The site on UPF0301 protein DD670_09900, from Planctomycetota, posed a problem of mixed chemistry. Aliphatic side chains on its strands lay beside glycine-containing loops and charged groups of both signs, so a binder had to cover nonpolar surface without leaving buried polar atoms unpaired. The binder was a nanobody that approached the site mainly through CDR3. All structures and binding effects described here were predicted by computation, and none was measured experimentally.

Target sequence: MFALSANNDRRPGCSLVPRRNPLFPRRVHGMKSLQGQLLVATPRLPDENFFHTVVLMVEHNQDGALGVVLNRIADQSVGQLWAEVSNAPCTSEQKINLGGPVSGPLLAVHTNSQLSEIEIVAGVYLAARKEHLDELVQQNAHRYRVFLGHSGWGSGQLENELEQGAWLVTPATKEYIFHAGEEDLWEKATKYIGDSILLESLHIKRMPEDPSVN

Starting nanobody: QVQLVESGGGLVQAGGSLRLSCAVSGRTSSVKGVGWFRQAPGKEREFVATINWSGGTTLYADSVKGRFTISRDTAKNMVFLQMNSLKIEDTALYYCAVPWGWSPATGPFAVLYEYWGQGTQVTVSS

A model of the two together, with the target as the first chain:
């Protein structure tokens, strides 16, 4: 169980699943960033914070990782939240997304390059500054999703969870990012990854054995 | 609505010490913690340390653990970074920053911080 606030020092537990994610790169001596990837919780992970989650990775470096859960929604709309937190007008009935258990500023994932703090994947950006968020929720020319809370990993933590088989990894697409929030996203992602593994096996019969350090 | 001013940078020989200060002013009642970041020329901005206002909980980058100490004076809205055993690799422009929002968190990712100071230069010579 993991906290909603900074008072909880406990880091999320790692899965007991011991198998390597077969889509995970085989790099053993340099850290490869998972920015722009989806982490898909394996079916054996009963961690209530991340059970059946699909997480979009925003940043990943030596200090840890930052992501937002794509498939958890709140009952509150963006318009209702904006009335509480800003003077900027917003009537959006779009639901707020629960990005993870770590408290933090509101974040948005969106398609307007003028309001970007980070380009997560080509054409998809993160907004985190209040001015950018206010402007973003007042327009309809660009798609956006607003997130309350985020997912955080400390130094080395995500890498260890990956080695333990806690997450499947696949590149994020606009389809997954902006159609997330549907109840079946986790199922779609796990099926997609499973099908990709099967297709790869059928096409690459000479594939060497997986030389993972696992 | 929050302003941050760093001070205390300078030139120091390897193995030496410096103490950086960050003065926080403006709407300080919304400040829940402060982070220190640094950026060397040609490199990405990197996390150094954070401290929460309540309880004083700290987090340090692995590269500075045991050498740097972050502390706070909540009555004066000041945060300090004591830098000991300085290395050439510590040469950078050092920034303090605060997050924004009604439930701000402190942590190692610069994107989560709304207000930034102008920076104070630390140069470590051999």

Residues were numbered sequentially along each chain, not by an antibody convention. Each design was compared with the template, the best design up to that point.

## Design 1: positions 100 and 103

Trp100 to Glu with Ser103 to Asn was predicted to be beneficial. Trp100 had rested against target Lys130, whereas glutamate formed a salt bridge with it. Binder Ser103 had only grazed the target, but the longer asparagine hydrogen-bonded to the backbone of target Gly104. Binder Glu114 also traded a hydrogen bond for a salt bridge with target Arg129. Either substitution could have supplied the gain, and both entered the template.

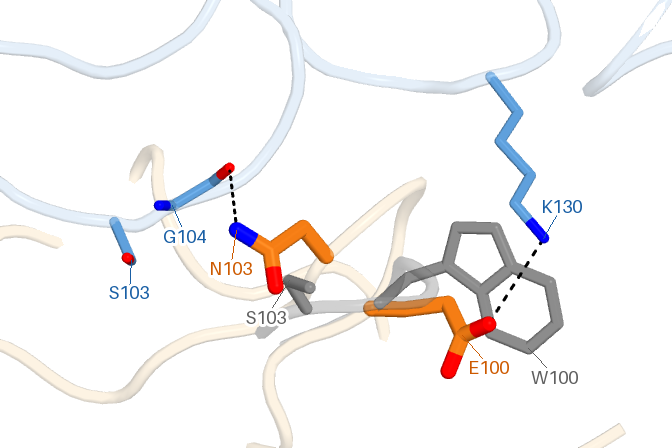
Trp100 to Glu and Ser103 to Asn, with old side chains in gray, new ones in orange, and target Ser103, Gly104 and Lys130 in blue. The close-ups each come from a single predicted structure, whose polar contacts are dashed; some don't hold up in repeat predictions, and the text doesn't count them.

## Design 2: position 109

With Phe109 to Leu, predicted affinity decreased sharply. Leucine still touched target Glu59, Gly64, Ala65 and Leu66, but the binder shifted. A flat ring probably covered this stretch of small residues better than a smaller, branched side chain could.

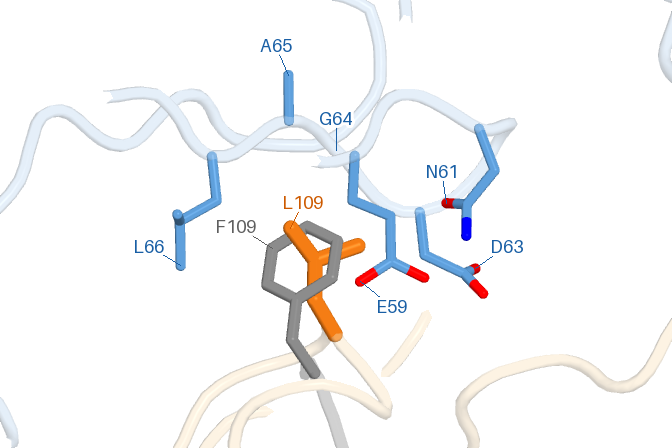
Phe109 to Leu beside target Glu59, Gly64, Ala65 and Leu66.

## Design 3: position 112

Leu112 to Thr was expected to hurt considerably. Leucine had lain against target Pro105, and the variant could not be placed reliably. Threonine, shorter and partly polar, presumably could not maintain that hydrophobic contact.

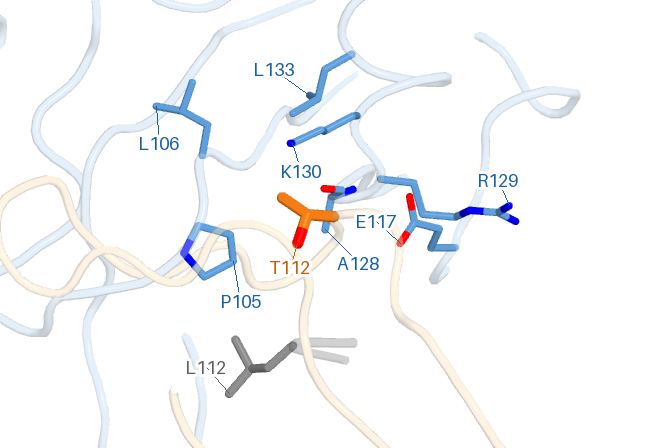
Leu112 to Thr, overlaid on the template near target Pro105, Leu106 and Ala128.

## Design 4: positions 100, 103, 105 and 109

The predicted effect of Glu100 to Gln, Asn103 to Ser, Ala105 to Ser and Phe109 to Leu was strongly negative. Neutral glutamine lost the salt bridge to target Lys130, and serine at 103 lost the hydrogen bond to target Gly104, while position 105 remained marginal. As the binder moved, Leu109 kept only target Leu66 among the ring's former partners and met Arg10. That substitution had been unfavorable alone, so the cost of the others was unclear.

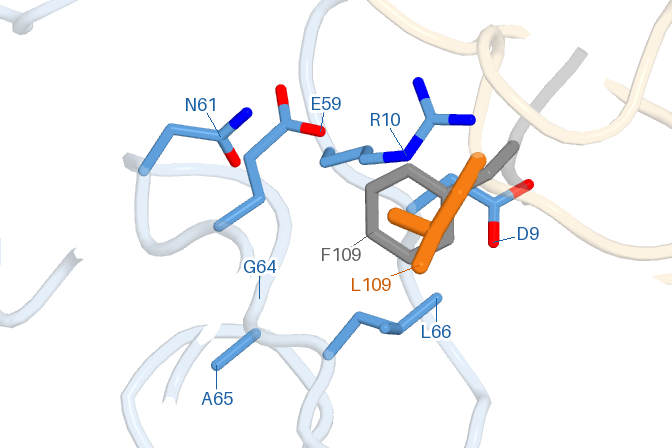
Phe109 to Leu with target Arg10, Glu59 and Leu66.

## Design 5: position 105

Ala105 to Val increased predicted affinity and was carried forward. Alanine had brushed target Ser103 and Gly104, and valine made no persistent contact, so its own interactions did not explain the gain. The effect may have been indirect: the binder settled differently, bringing its Asn103, Pro104 and Thr106 against target Pro105, Ser103 and Val102, respectively.

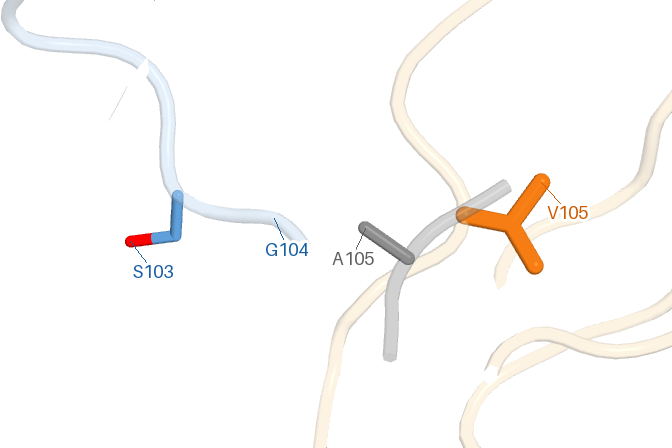
Ala105 to Val near target Ser103 and Gly104.

## Design 6: positions 30, 32, 101 and 108

Together, Ser30 to Gly, Lys32 to Gln, Gly101 to Lys and Pro108 to Ala were expected to help. The two CDR1 positions, 30 and 32, had no stable contact before or after, and Ala108 touched target Asp63 as proline had. Unlike glycine, Lys101 reached target Ser103 and Gly104. In the adjusted pose, binder Asn103 moved to target Val102 and binder Val105 met target Trp153. All four substitutions joined the template, although this comparison could not separate their contributions.

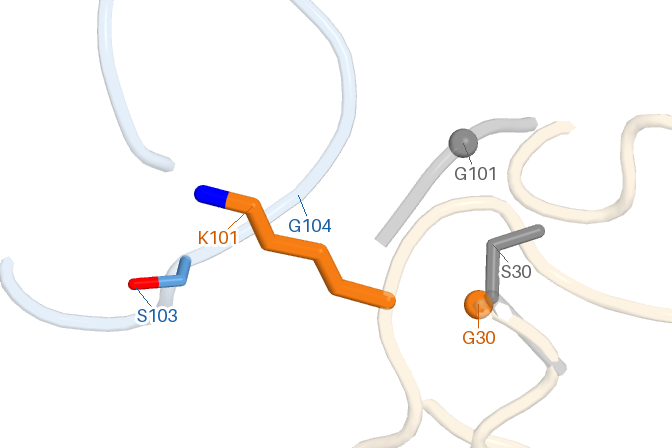
Gly101 to Lys and Ser30 to Gly, shown with target Ser103 and Gly104.

## Design 7: position 103

Asn103 to Tyr was predicted to be highly deleterious. Tyrosine kept the contact with target Val102 and added Gly104 and His150, but binder Lys101 lost its hold on Gly104. The bulky ring may have competed with lysine for the same loop, making its added contacts a poor exchange.

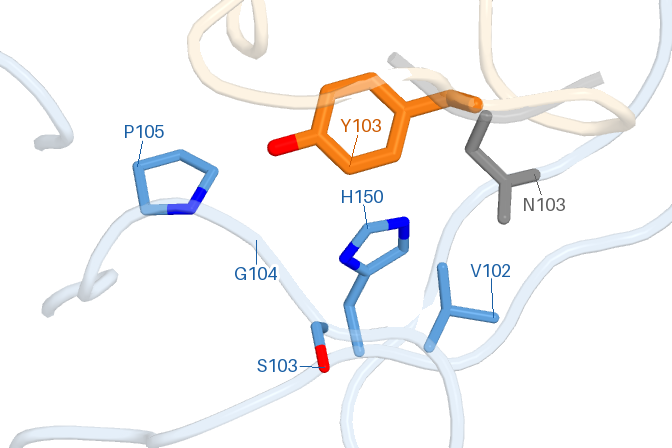
Asn103 to Tyr among target Val102, Gly104 and His150.

## Design 8: positions 100 and 111

Predicted affinity decreased greatly with Glu100 to Leu and Val111 to Asn. Leucine touched target Pro105 and Ala128 but could not replace the salt bridge to Lys130. Valine had contacted target Ile118 and Leu126, whereas asparagine gave up Leu126 and hydrogen-bonded to target Glu59. Removing a charge pair and putting an amide on a hydrophobic patch were both plausible causes.

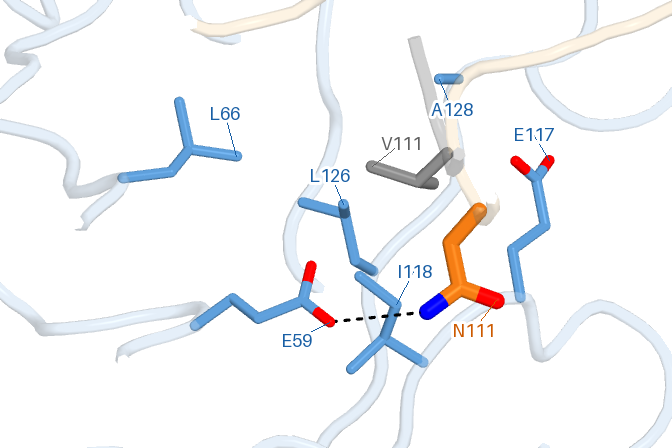
Val111 to Asn with target Glu59, Ile118 and Leu126.

## Design 9: positions 103 and 109

Combining Asn103 to Tyr with Phe109 to Thr had a large negative predicted effect. No dependable binding mode emerged. Tyrosine had already been costly alone, and threonine was probably too small to span target Glu59 and Gly64 through Leu66 as phenylalanine had.

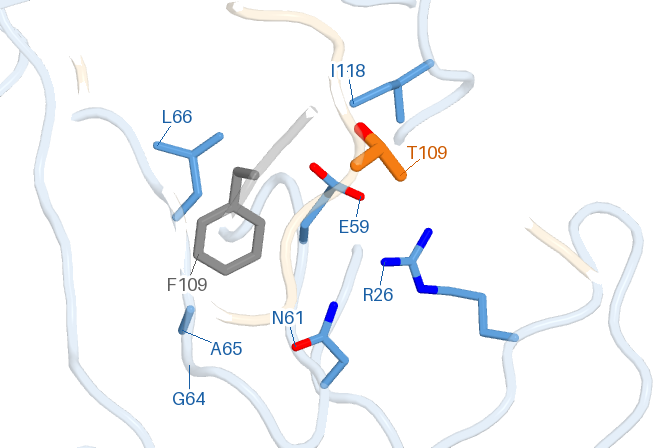
Phe109 to Thr, superimposed on the template beside target Glu59, Gly64, Ala65 and Leu66.

## Design 10: position 101

The reversion Lys101 to Gly was expected to hurt severely. Its contacts with target Ser103 and Gly104 disappeared, and the binder adopted a different pose. This isolated one substitution from design 6 and showed that the template depended on it. Lysine had formed no salt bridge, so its value probably lay in packing, or in restraining a loop that glycine left flexible.

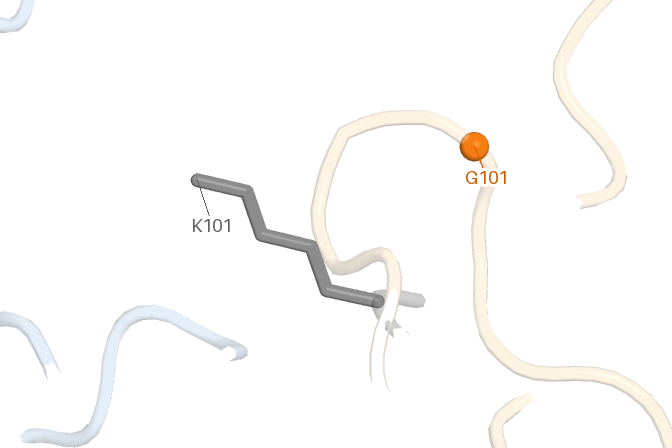
Lys101 to Gly, with no target residue near enough to be drawn.

## Design 11: positions 101 and 103

Lys101 to Gly with Asn103 to Ser decreased predicted affinity steeply. Position 101 again disengaged, serine touched target Gly104 in place of Val102, and binder Val105 left target Trp153. New polar contacts from binder Glu114 to target Arg129 and Lys130 did not compensate.

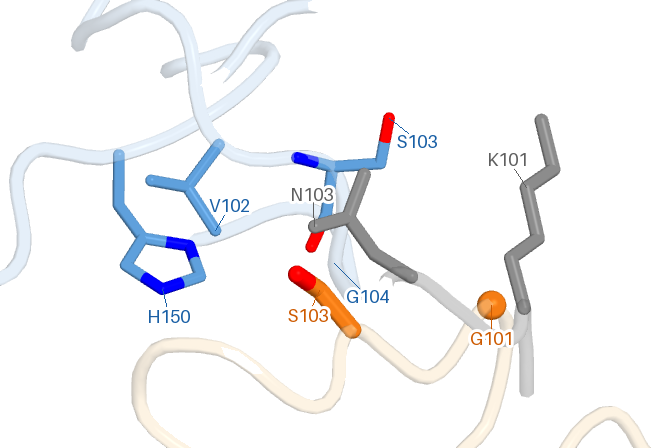
Asn103 to Ser and Lys101 to Gly near target Val102, Ser103 and Gly104.

## Design 12: positions 105 and 106

Val105 to Trp with Thr106 to Leu was predicted to be strongly deleterious. Valine had sat against target Gly152 and Trp153, and threonine had hydrogen-bonded to target His150. The variant's placement was uncertain, but leucine lacked the hydroxyl group, and two larger side chains may have crowded this surface.

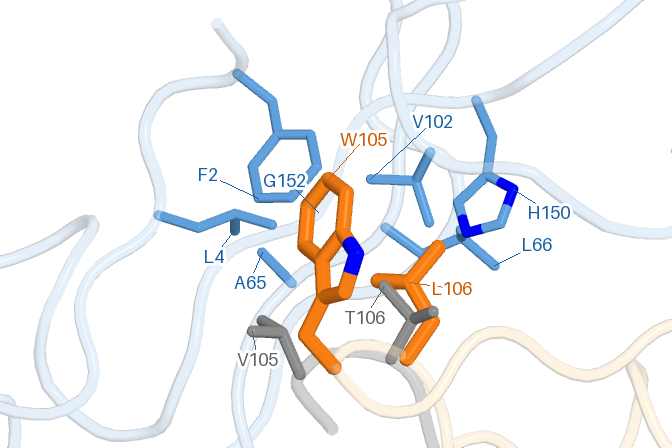
Val105 to Trp and Thr106 to Leu, overlaid on the template near target Val102, His150 and Gly152.

## Design 13: positions 100 and 112

For Glu100 to Trp with Leu112 to Ile, the predicted effect was very negative. No reliable complex was obtained. Tryptophan removed the charge that had paired with target Lys130, and the β-branched isoleucine may have fitted target Pro105 and His150 less well than leucine. Neither cause was isolated.

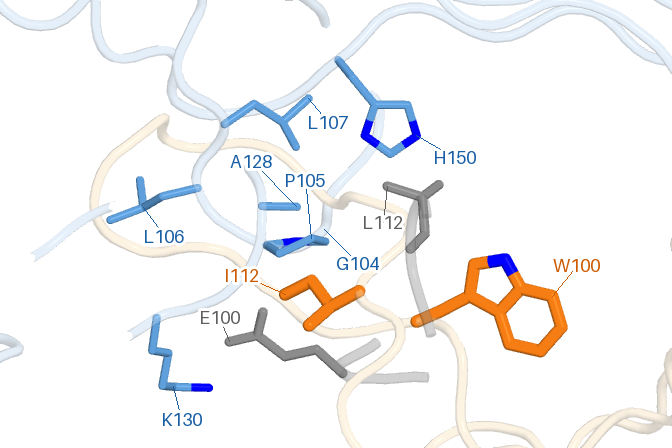
Leu112 to Ile and Glu100 to Trp in the template's pose, with target Pro105, Lys130 and His150.

## Design 14: position 112

Leu112 to His produced a large decrease in predicted affinity. As with threonine, the binder found no convincing orientation. A rigid, polar imidazole was apparently a poor replacement for an aliphatic side chain against target Pro105 and His150.

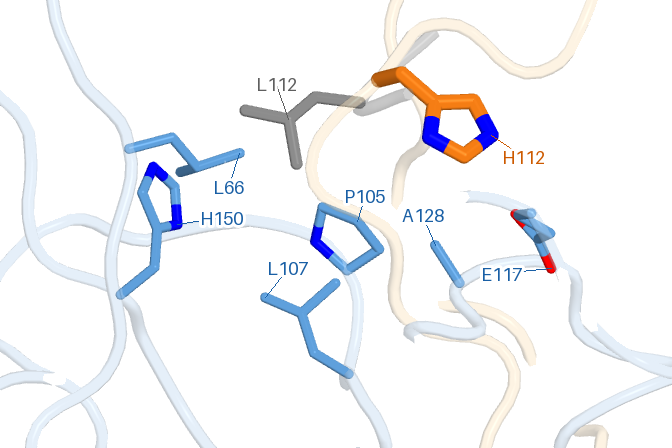
Leu112 to His, superimposed on the template beside target Leu66, Pro105 and His150.

## Design 15: positions 100 and 106

Glu100 to Trp with Thr106 to Gly was expected to hurt substantially. The pair removed the side chains responsible for the salt bridge to target Lys130 and the hydrogen bond to target His150, and the new contacts could not be assigned. Glycine may also have loosened CDR3.

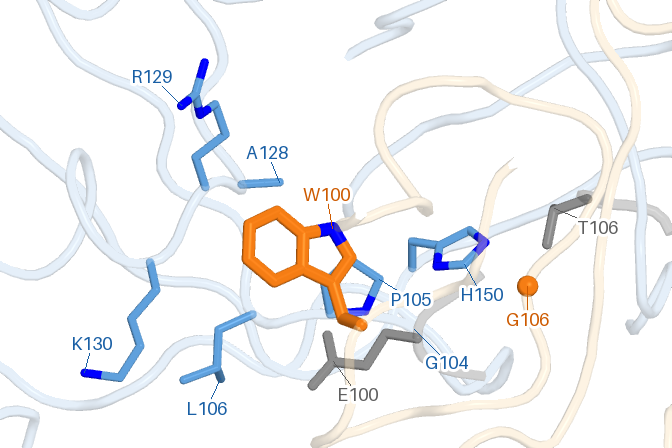
Glu100 to Trp and Thr106 to Gly with target Pro105, Lys130 and His150.

## The final design and the preferences of the site

Design 6 was the best overall, with a predicted affinity far above that of the starting nanobody. It combined its own four substitutions with Trp100 to Glu, Ser103 to Asn and Ala105 to Val.

Final sequence: QVQLVESGGGLVQAGGSLRLSCAVSGRTSGVQGVGWFRQAPGKEREFVATINWSGGTTLYADSVKGRFTISRDTAKNMVFLQMNSLKIEDTALYYCAVPEKWNPVTGAFAVLYEYWGQGTQVTVSS

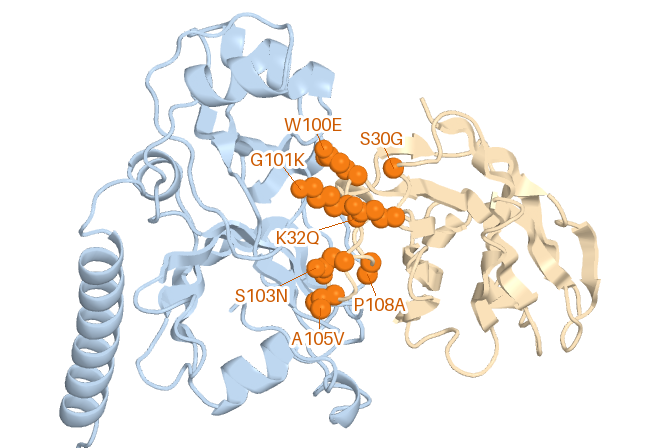
The final complex, with the target in pale blue, the binder in pale orange and side chains that differ from the start as orange spheres.

The predictions favored an interface carried by CDR3, with framework Phe47 and Asp62 contacting target Asp63 and Ser155, respectively. Single substitutions gave the clearest support for an aromatic ring at 109 over target Gly64 through Leu66, leucine at 112 against target Pro105, and lysine rather than glycine at 101 along target Ser103 and Gly104. They also favored asparagine over tyrosine at 103 and valine over alanine at 105.

Combined substitutions suggested, less firmly, an acidic residue at 100 for target Lys130, a small hydrogen-bonding residue at 106 for target His150, and an aliphatic residue at 111 for target Ile118 and Leu126. The predictions disfavored shrinking position 109, placing polar groups at 111 or 112, and adding large side chains between 103 and 106, where more contact did not necessarily mean higher predicted affinity.